Target, a DUF2383 domain-containing protein from Bacillaceae: MKEDIQEMNDFLKGLYMGVHAYDYYIENCEDPTVKKTLQDIQKEHKLSTIQVAERIQNLGGKPAKDEGAFASIIGKFQQITAPTNTEEIIKEAMENEQKYAVHVAGENIKGDISEQQKQLIDSIFERNAKHVETLKHLLH

Starting binder: SEAERQQARKDEAQSLVDQAAEETKDDLQLGLMTAEFMLGQAQKMGLPVMNSIIDQLKTKIEELKAAIAAQ

This is the structural model for those sequences.
């Protein structure tokens, strides 16, 4: 359905922003244990982009390849202004995981989206919630 | 040098502020939200080299608020 394809692509663009946010967390993180955890979480975000892109193709749509020009500007600005100490990096990563999840849920509630797409989005949501718990563990 | 690296980051930040203003020039509400986000990020950075960008964003925010109120 065309409306499903548009909403799924908007979701996918948000997922790309999440992947790129982790680029700077990883680059700036000096603690090797925390860096490894951030890398593992980024891999799961990449998996989420692949799953959503494949679903869009199966719906007959063309998946977005990136977050778009405006979101890229915002992401780059966030990257160059980002914190550099490990504790602040972890806190910002947790904040991003929570804010992204709330935004996606709000858009899906307003949009007319099928139950199959809701199921996929919910599975990604659950994955992100586990990331928050993992990150909390790093703070003790 | 660290000063040269901080100046390069400020120059890139200025370029992104300019690009964001262009991308939002036709949407006053989005422009205001964007400028407020960028101001918060620049203030969090805590570097004196960013002061000119901070001042620029504060001025832009006041201009956008006035334009929105005039509608």
């Amino acid at each position: 359905m065309k409306e499903d394809i548009q909403e799924m692509n908007d979701f996918l663009k948000g997922l790309y922003m999440g992947v790129h946010a982790y680029d700077y967390y990883i680059e700036n993180c000096e603690d090797p244990t925390v860096k490894k955890t951030l890398q593992d979480i980024q891999k799961e975000h990449k998996l989420s982009t692949i799953q959503v892109a494949e679903r869009i193709q199966n719906l007959g749509g063309k998946p977005a390849k990136d977050e778009g020009a405006f979101a890229s500007i915002i992401g780059k600005f966030q990257q160059i202004t980002a914190p550099t100490n490990t504790e602040e990096i972890i806190k910002e990563a947790m904040e991003n995981e929570q804010k992204y999840a709330v935004h996606v849920a709000g858009e899906n509630i307003k949009g007319d989206i099928s139950e199959q797409q809701k199921q996929l989005i919910d599975s990604i949501f659950e994955r992100n919630a586990k990331h928050v718990e993992t990150l909390k563990h790093l703070l003790h | 040098s660290e000063a040269e690296r901080q100046q390069a980051r400020k120059d890139e930040a200025q370029s992104l502020v300019d690009q964001a203003a262009e991308e939002t020039k036709d949407d006053l509400q989005l422009g205001l939200m964007t400028a407020e986000f960028m101001l918060g990020q620049a203030q969090k950075m805590g570097l004196p080299v960013m002061n000119s960008i901070i001042d620029q964003l504060k001025t832009k925010i006041e201009e956008l608020k006035a334009a929105i109120a005039a509608q």

All structures and outcomes described here are predicted by a model, and none is measured.

## Step 1

The starting binder, the first template, receives A13R + M38I + A42L. A13 and M38 rest against target F77, which A42 only grazes. Flag on these edits: possible large affinity loss. The variant cannot be placed reliably; a bulky, charged R13 may fit poorly beside the aromatic ring.

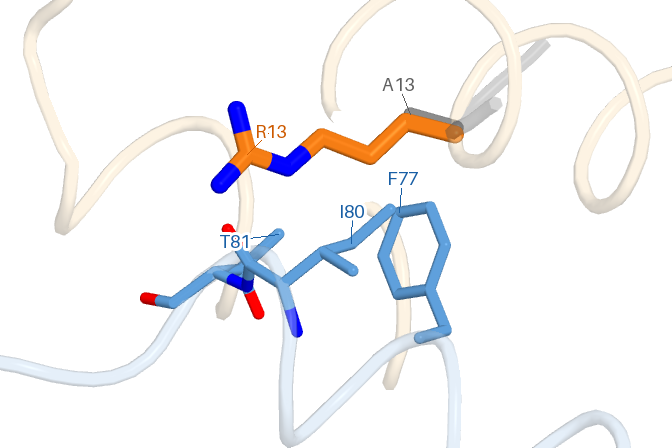
A13R overlaid on the template's pose near target F77, I80 and T81, with the old side chain gray, the new one orange and target residues blue. Here and below, any dashes link polar atoms that lie close in one sampled model; the discussion ignores those that don't recur across predictions.

## Step 2

E23D + T34S + K44R alters two residues touching target F70 and a lysine paired with target E92. Applied to the template, the set is predicted to be roughly binding-neutral. The contacts and salt bridge persist, as expected of conservative edits. The template stays.

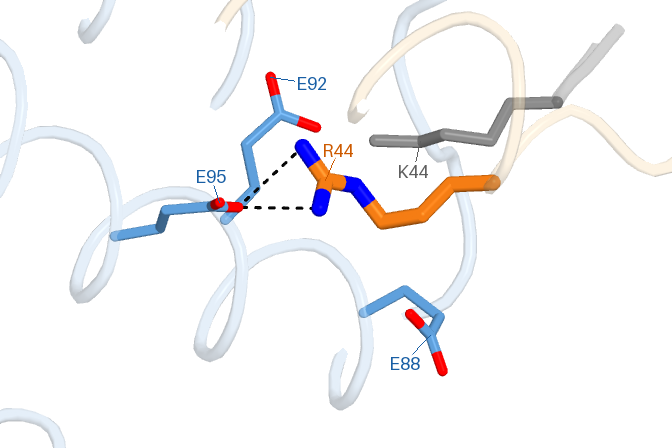
K44R with target E88, E92 and E95.

## Step 3

E12P + V17A + M45I replaces residues contacting target I80, F77 and T81, respectively. Modeling suggests that these edits greatly loosen binding. No dependable binding mode emerges. Proline may disrupt the first helix, while alanine offers target F77 less nonpolar surface.

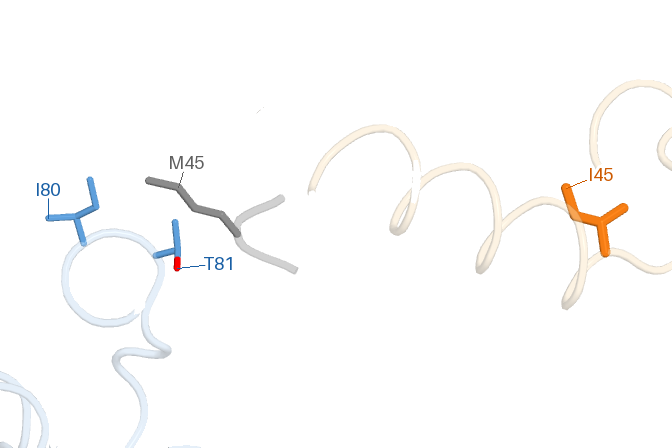
M45I overlaid on the template's pose near target I80 and T81.

## Step 4

In L16R + Q19D + Q41Y, L16 lies across target I73, K76 and F77, and Q19 meets I73. Q41 touches target F77 and hydrogen-bonds to T81. Flag on this set: possible large affinity loss. The pose becomes uncertain, perhaps because charges now face a largely hydrophobic patch.

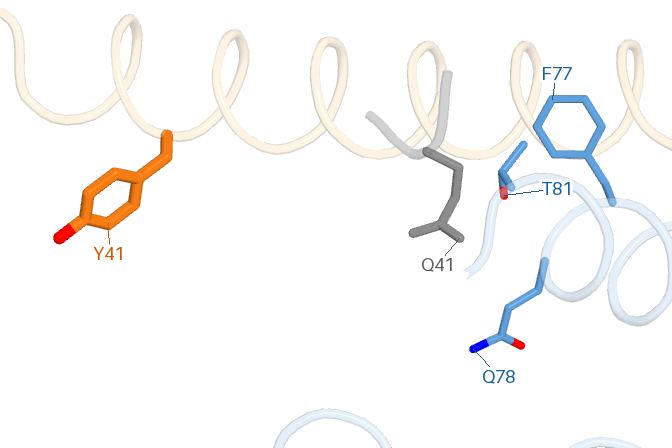
Q41Y overlaid on the template's pose near target F77, Q78 and T81.

## Step 5

L16I + L30F + F37L revisits L16 and changes the residues against target F70 (L30) and target I74 and Q78 (F37). Applied to the template, it disfavors predicted binding. F30 keeps target F70, but I16 loses I73 and L37 only brushes I74. Binder Q41 gains contact with target Q78 but loses its hydrogen bond. Thinner packing plausibly explains the decline.

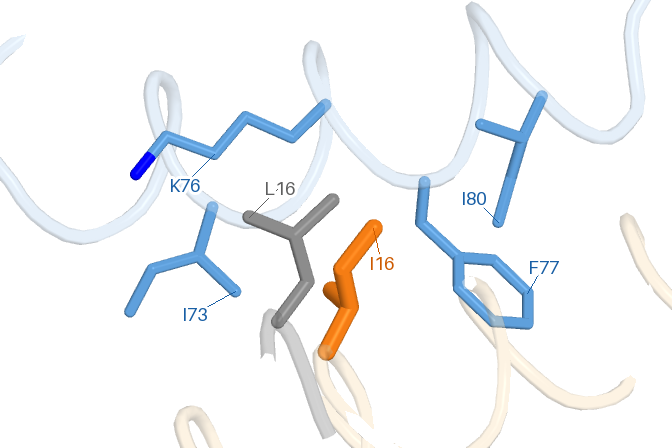
L16I with target I73, K76, F77 and I80.

## Step 6

E12Y + A42K + M45F changes residues that touch target I80, graze F77 and touch T81, respectively. The modeled complex suggests essentially unchanged binding, and the template stays. Y12 retains target I80, K42 finds no steady partner, and F45 scarcely reaches T81. New contact between binder F37 and target A21 may offset losses at binder L16 and Q41.

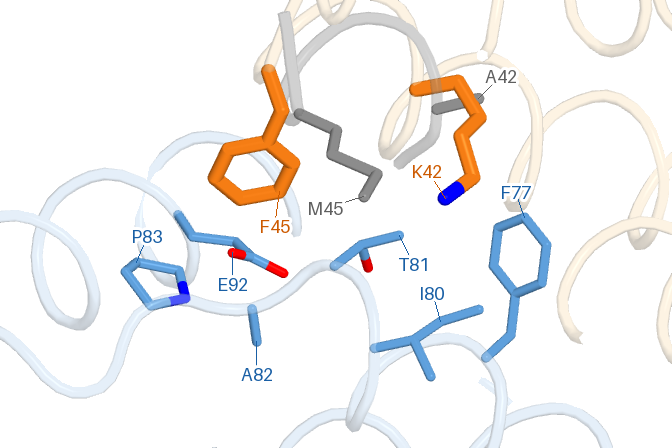
M45F and A42K near target F77, I80, T81 and E92, with the old binder overlaid on the new pose.

## Step 7

L30N + F37N + Q41V replaces the residues against target F70, I74/Q78 and F77/T81, respectively. Flag on these edits: possible affinity gain. The variant becomes the template.

The binder shifts, with N30 on target F70, N37 on I74, and V41 on F77 and Q78. Binder A20 reaches target I73, and binder R9 trades its hydrogen bond for packing with target I80 and T81. Binder V17 and T24 lose their contacts. Smaller residues at 37 and 41 may let the helices settle better, though no edit is isolated.

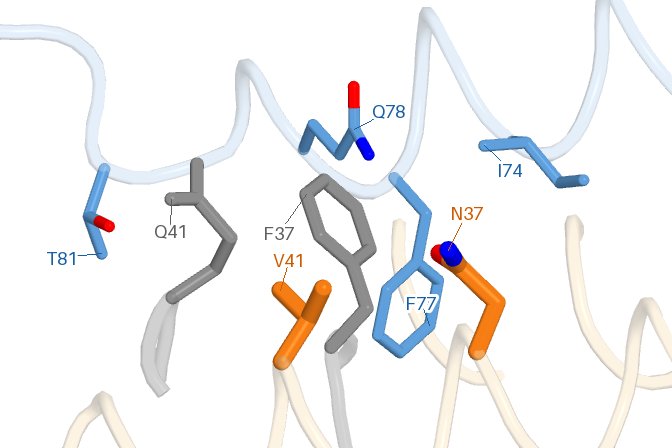
Q41V and F37N with target I74, F77, Q78 and T81.

## Step 8

In L16F + E23R + A42K, L16 spans target I73, K76 and F77, E23 touches A69 and F70, and A42 now contacts F77. Applied to the template, the set strongly disfavors predicted binding, leaving no reliable pose. F16 may be too bulky, and K42, tolerated in step 6, may fit poorly after the shift.

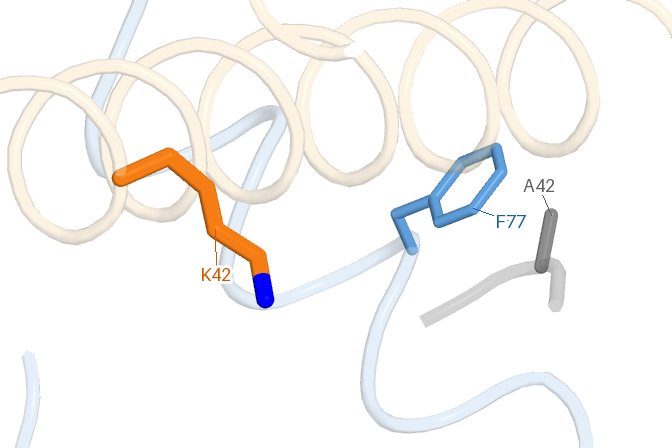
A42K overlaid on the template's pose near target F77.

## Step 9

Q19L + A20G + M38L edits two residues against target I73 and one against F77. Modeling suggests that it loosens binding sharply, and the placement is uncertain. Glycine may weaken the helix, and branched leucine may not reproduce methionine's flexible fit.

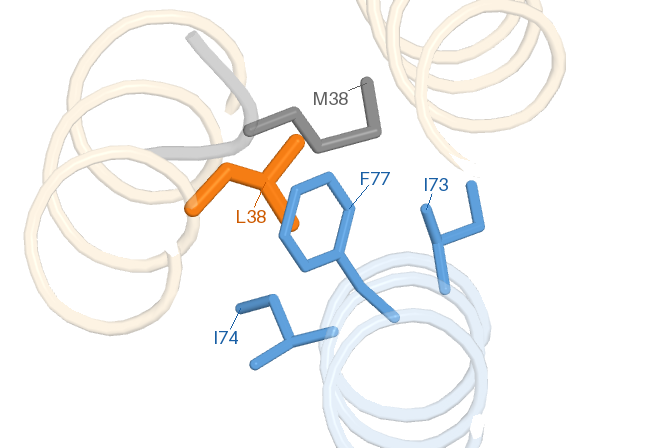
M38L with target I73, I74 and F77.

## Step 10

E12Y + N37M + L47T changes residues contacting target I80 and I74, plus a loop leucine skimming T81. Flag on this set: possible large affinity loss. No trustworthy pose results. Y12 was tolerated on the earlier template, which tentatively points to M37 or T47.

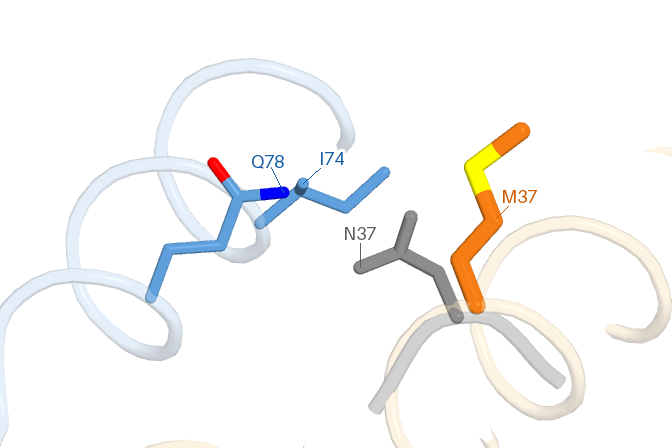
N37M overlaid on the template's pose near target I74 and Q78.

## Step 11

In N30F + A42L + K44R, N30 touches target F70, A42 touches F77, and K44 currently has no steady partner. Applied to the template, the set strongly favors predicted binding and is carried forward.

The pose shifts again. F30 nestles among target K13, M17, E67, F70 and I74, while L42 keeps F77. R44 forms salt bridges with target E92 and E95, despite nearby K99. Binder D27 pairs with target K13, though close to D10, and binder R9 recovers its hydrogen bond in place of packing.

Aromatic burial and charge pairing probably contribute together. Each new residue appeared earlier in a set without predicted gain, so context seems to matter.

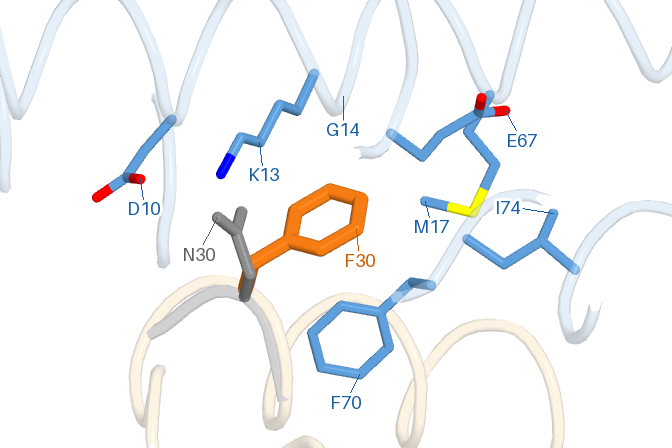
N30F among target K13, M17, E67, F70 and I74, with the old binder overlaid on the new pose.

## Step 12

In R9F + A13L + A20D, R9 hydrogen-bonds to the backbone of target I80. A13 lightly touches target F77 and I80, and A20 skims F70 and I73. Modeling suggests much looser binding, with no dependable pose. Phenylalanine's side chain cannot supply that bond, and aspartate puts charge beside nonpolar residues.

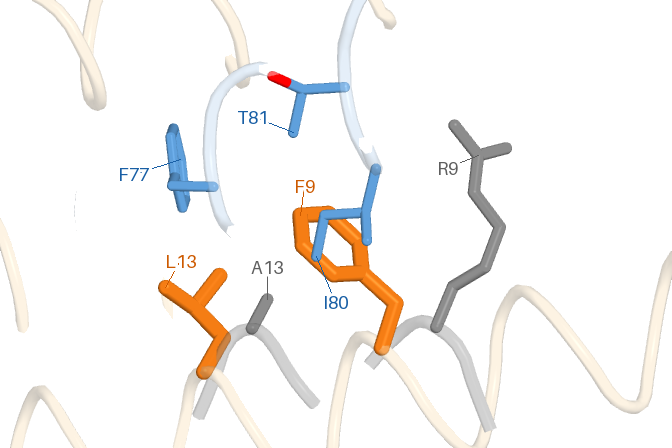
R9F and A13L overlaid on the template's pose near target F77, I80 and T81.

## Step 13

L16W + F30I + E36I replaces the leucine across target I73, K76 and F77, the ring between target M17 and F70, and a glutamate grazing target V104. Flag on these edits: possible large affinity loss. The pose is unresolved. Tryptophan may crowd its site, while isoleucine may underfill the ring's pocket.

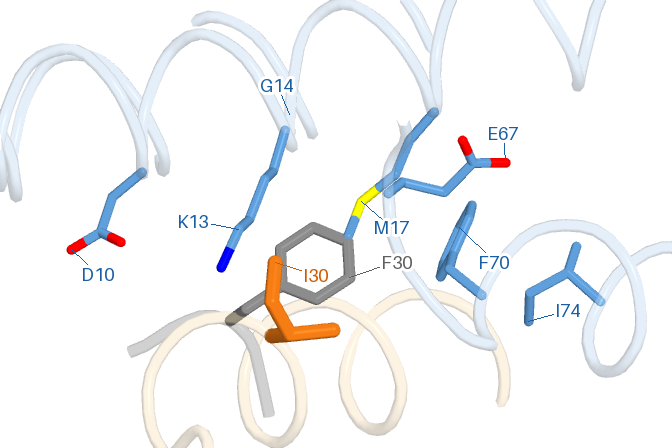
F30I with target K13, M17, E67, F70 and I74.

## Step 14

R9D + Q29D + R44Q alters the hydrogen-bond donor to target I80, a glutamine skimming D10 and N108, and the arginine bridging E92 and E95. Applied to the template, it strongly disfavors predicted binding. D9 merely touches target I80, D29 sits near like-charged D10, and Q44 makes only a hydrogen bond to E95. Binder F30 also loses target E67 and I74. A more negative binder probably suits these acidic sites poorly.

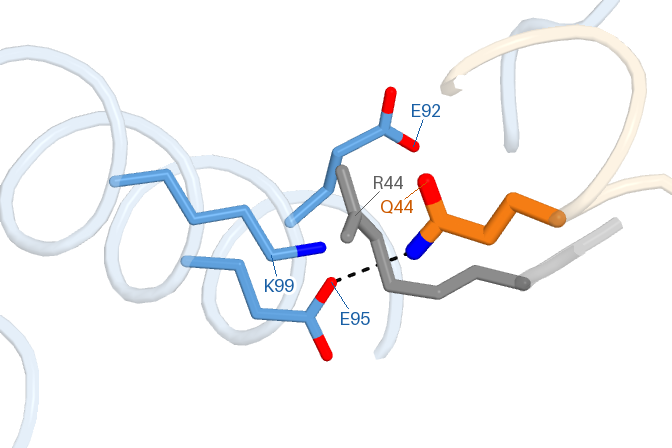
R44Q with target E92, E95 and K99.

## Step 15

E12H + A20F + M45L changes residues that touch target I80, skim F70 and I73, and touch T81, respectively. The modeled complex suggests looser binding. H12 keeps target I80 and F20 engages F70 and I73, but L45 nearly loses T81. Binder D27 replaces T34 against target F70. These mixed changes do not clearly explain the decline.

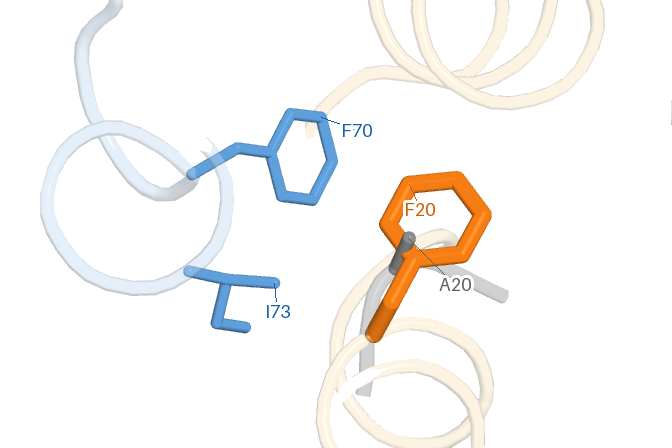
A20F with target F70 and I73.

## Step 16

R9Q + A20L + E23I edits the donor to target I80, the alanine near F70 and I73, and the glutamate against A69 and F70. Flag on this set: affinity possibly about unchanged. Q9 preserves the backbone hydrogen bond, L20 meets target F70, and I23 meets F70 and I73. Binder D27 again displaces T34 from target F70, so contacts may simply be redistributed. The template stays.

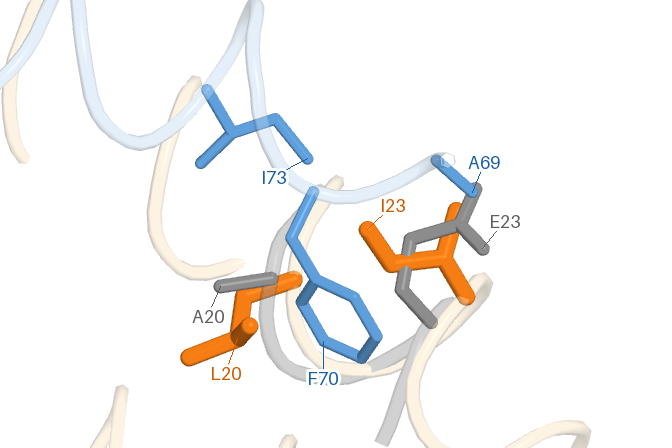
E23I and A20L with target A69, F70 and I73.

## Final design

The best design comes from step 11 and carries L30F + F37N + Q41V + A42L + K44R relative to the start. Its interface is modeled with confidence, and its predicted binding is far better.

Final binder: SEAERQQARKDEAQSLVDQAAEETKDDLQFGLMTAENMLGVLQRMGLPVMNSIIDQLKTKIEELKAAIAAQ

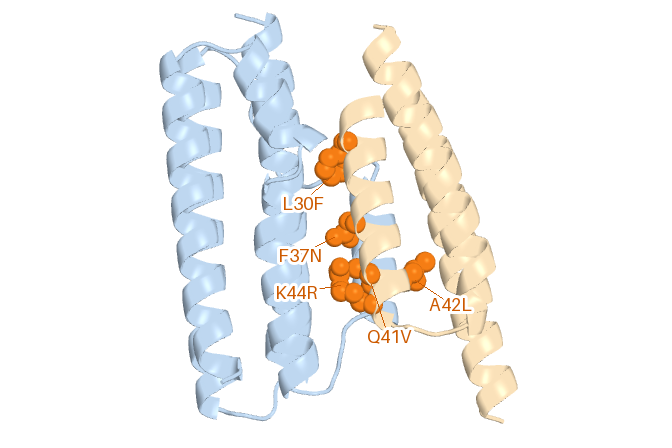
The final complex, with the target pale blue, the binder pale orange and side chains differing from the start as orange spheres.

## What the predictions favor

The predictions favor nonpolar coverage of target F70, I73, I74 and F77. Binder F30 fills the site between target M17 and F70, alongside the smaller N37 and V41. Binder L16, M38, V41 and L42 surround target F77, while M33 reaches target G14 and A105 and M45 covers T81.

At the edges, they favor a positive residue at binder 44 facing target E92 and E95, binder D27 paired with target K13, and a hydrogen-bond donor, arginine or glutamine, at binder 9. Binder positions 12 and 23 tolerate some variation.

They argue against helix-breaking residues, new charges on the hydrophobic patch, and negative charge near target D10. Every set that replaces binder A13, L16, Q19 or M38 fares worse, although edits always come in groups, so these preferences remain inferences.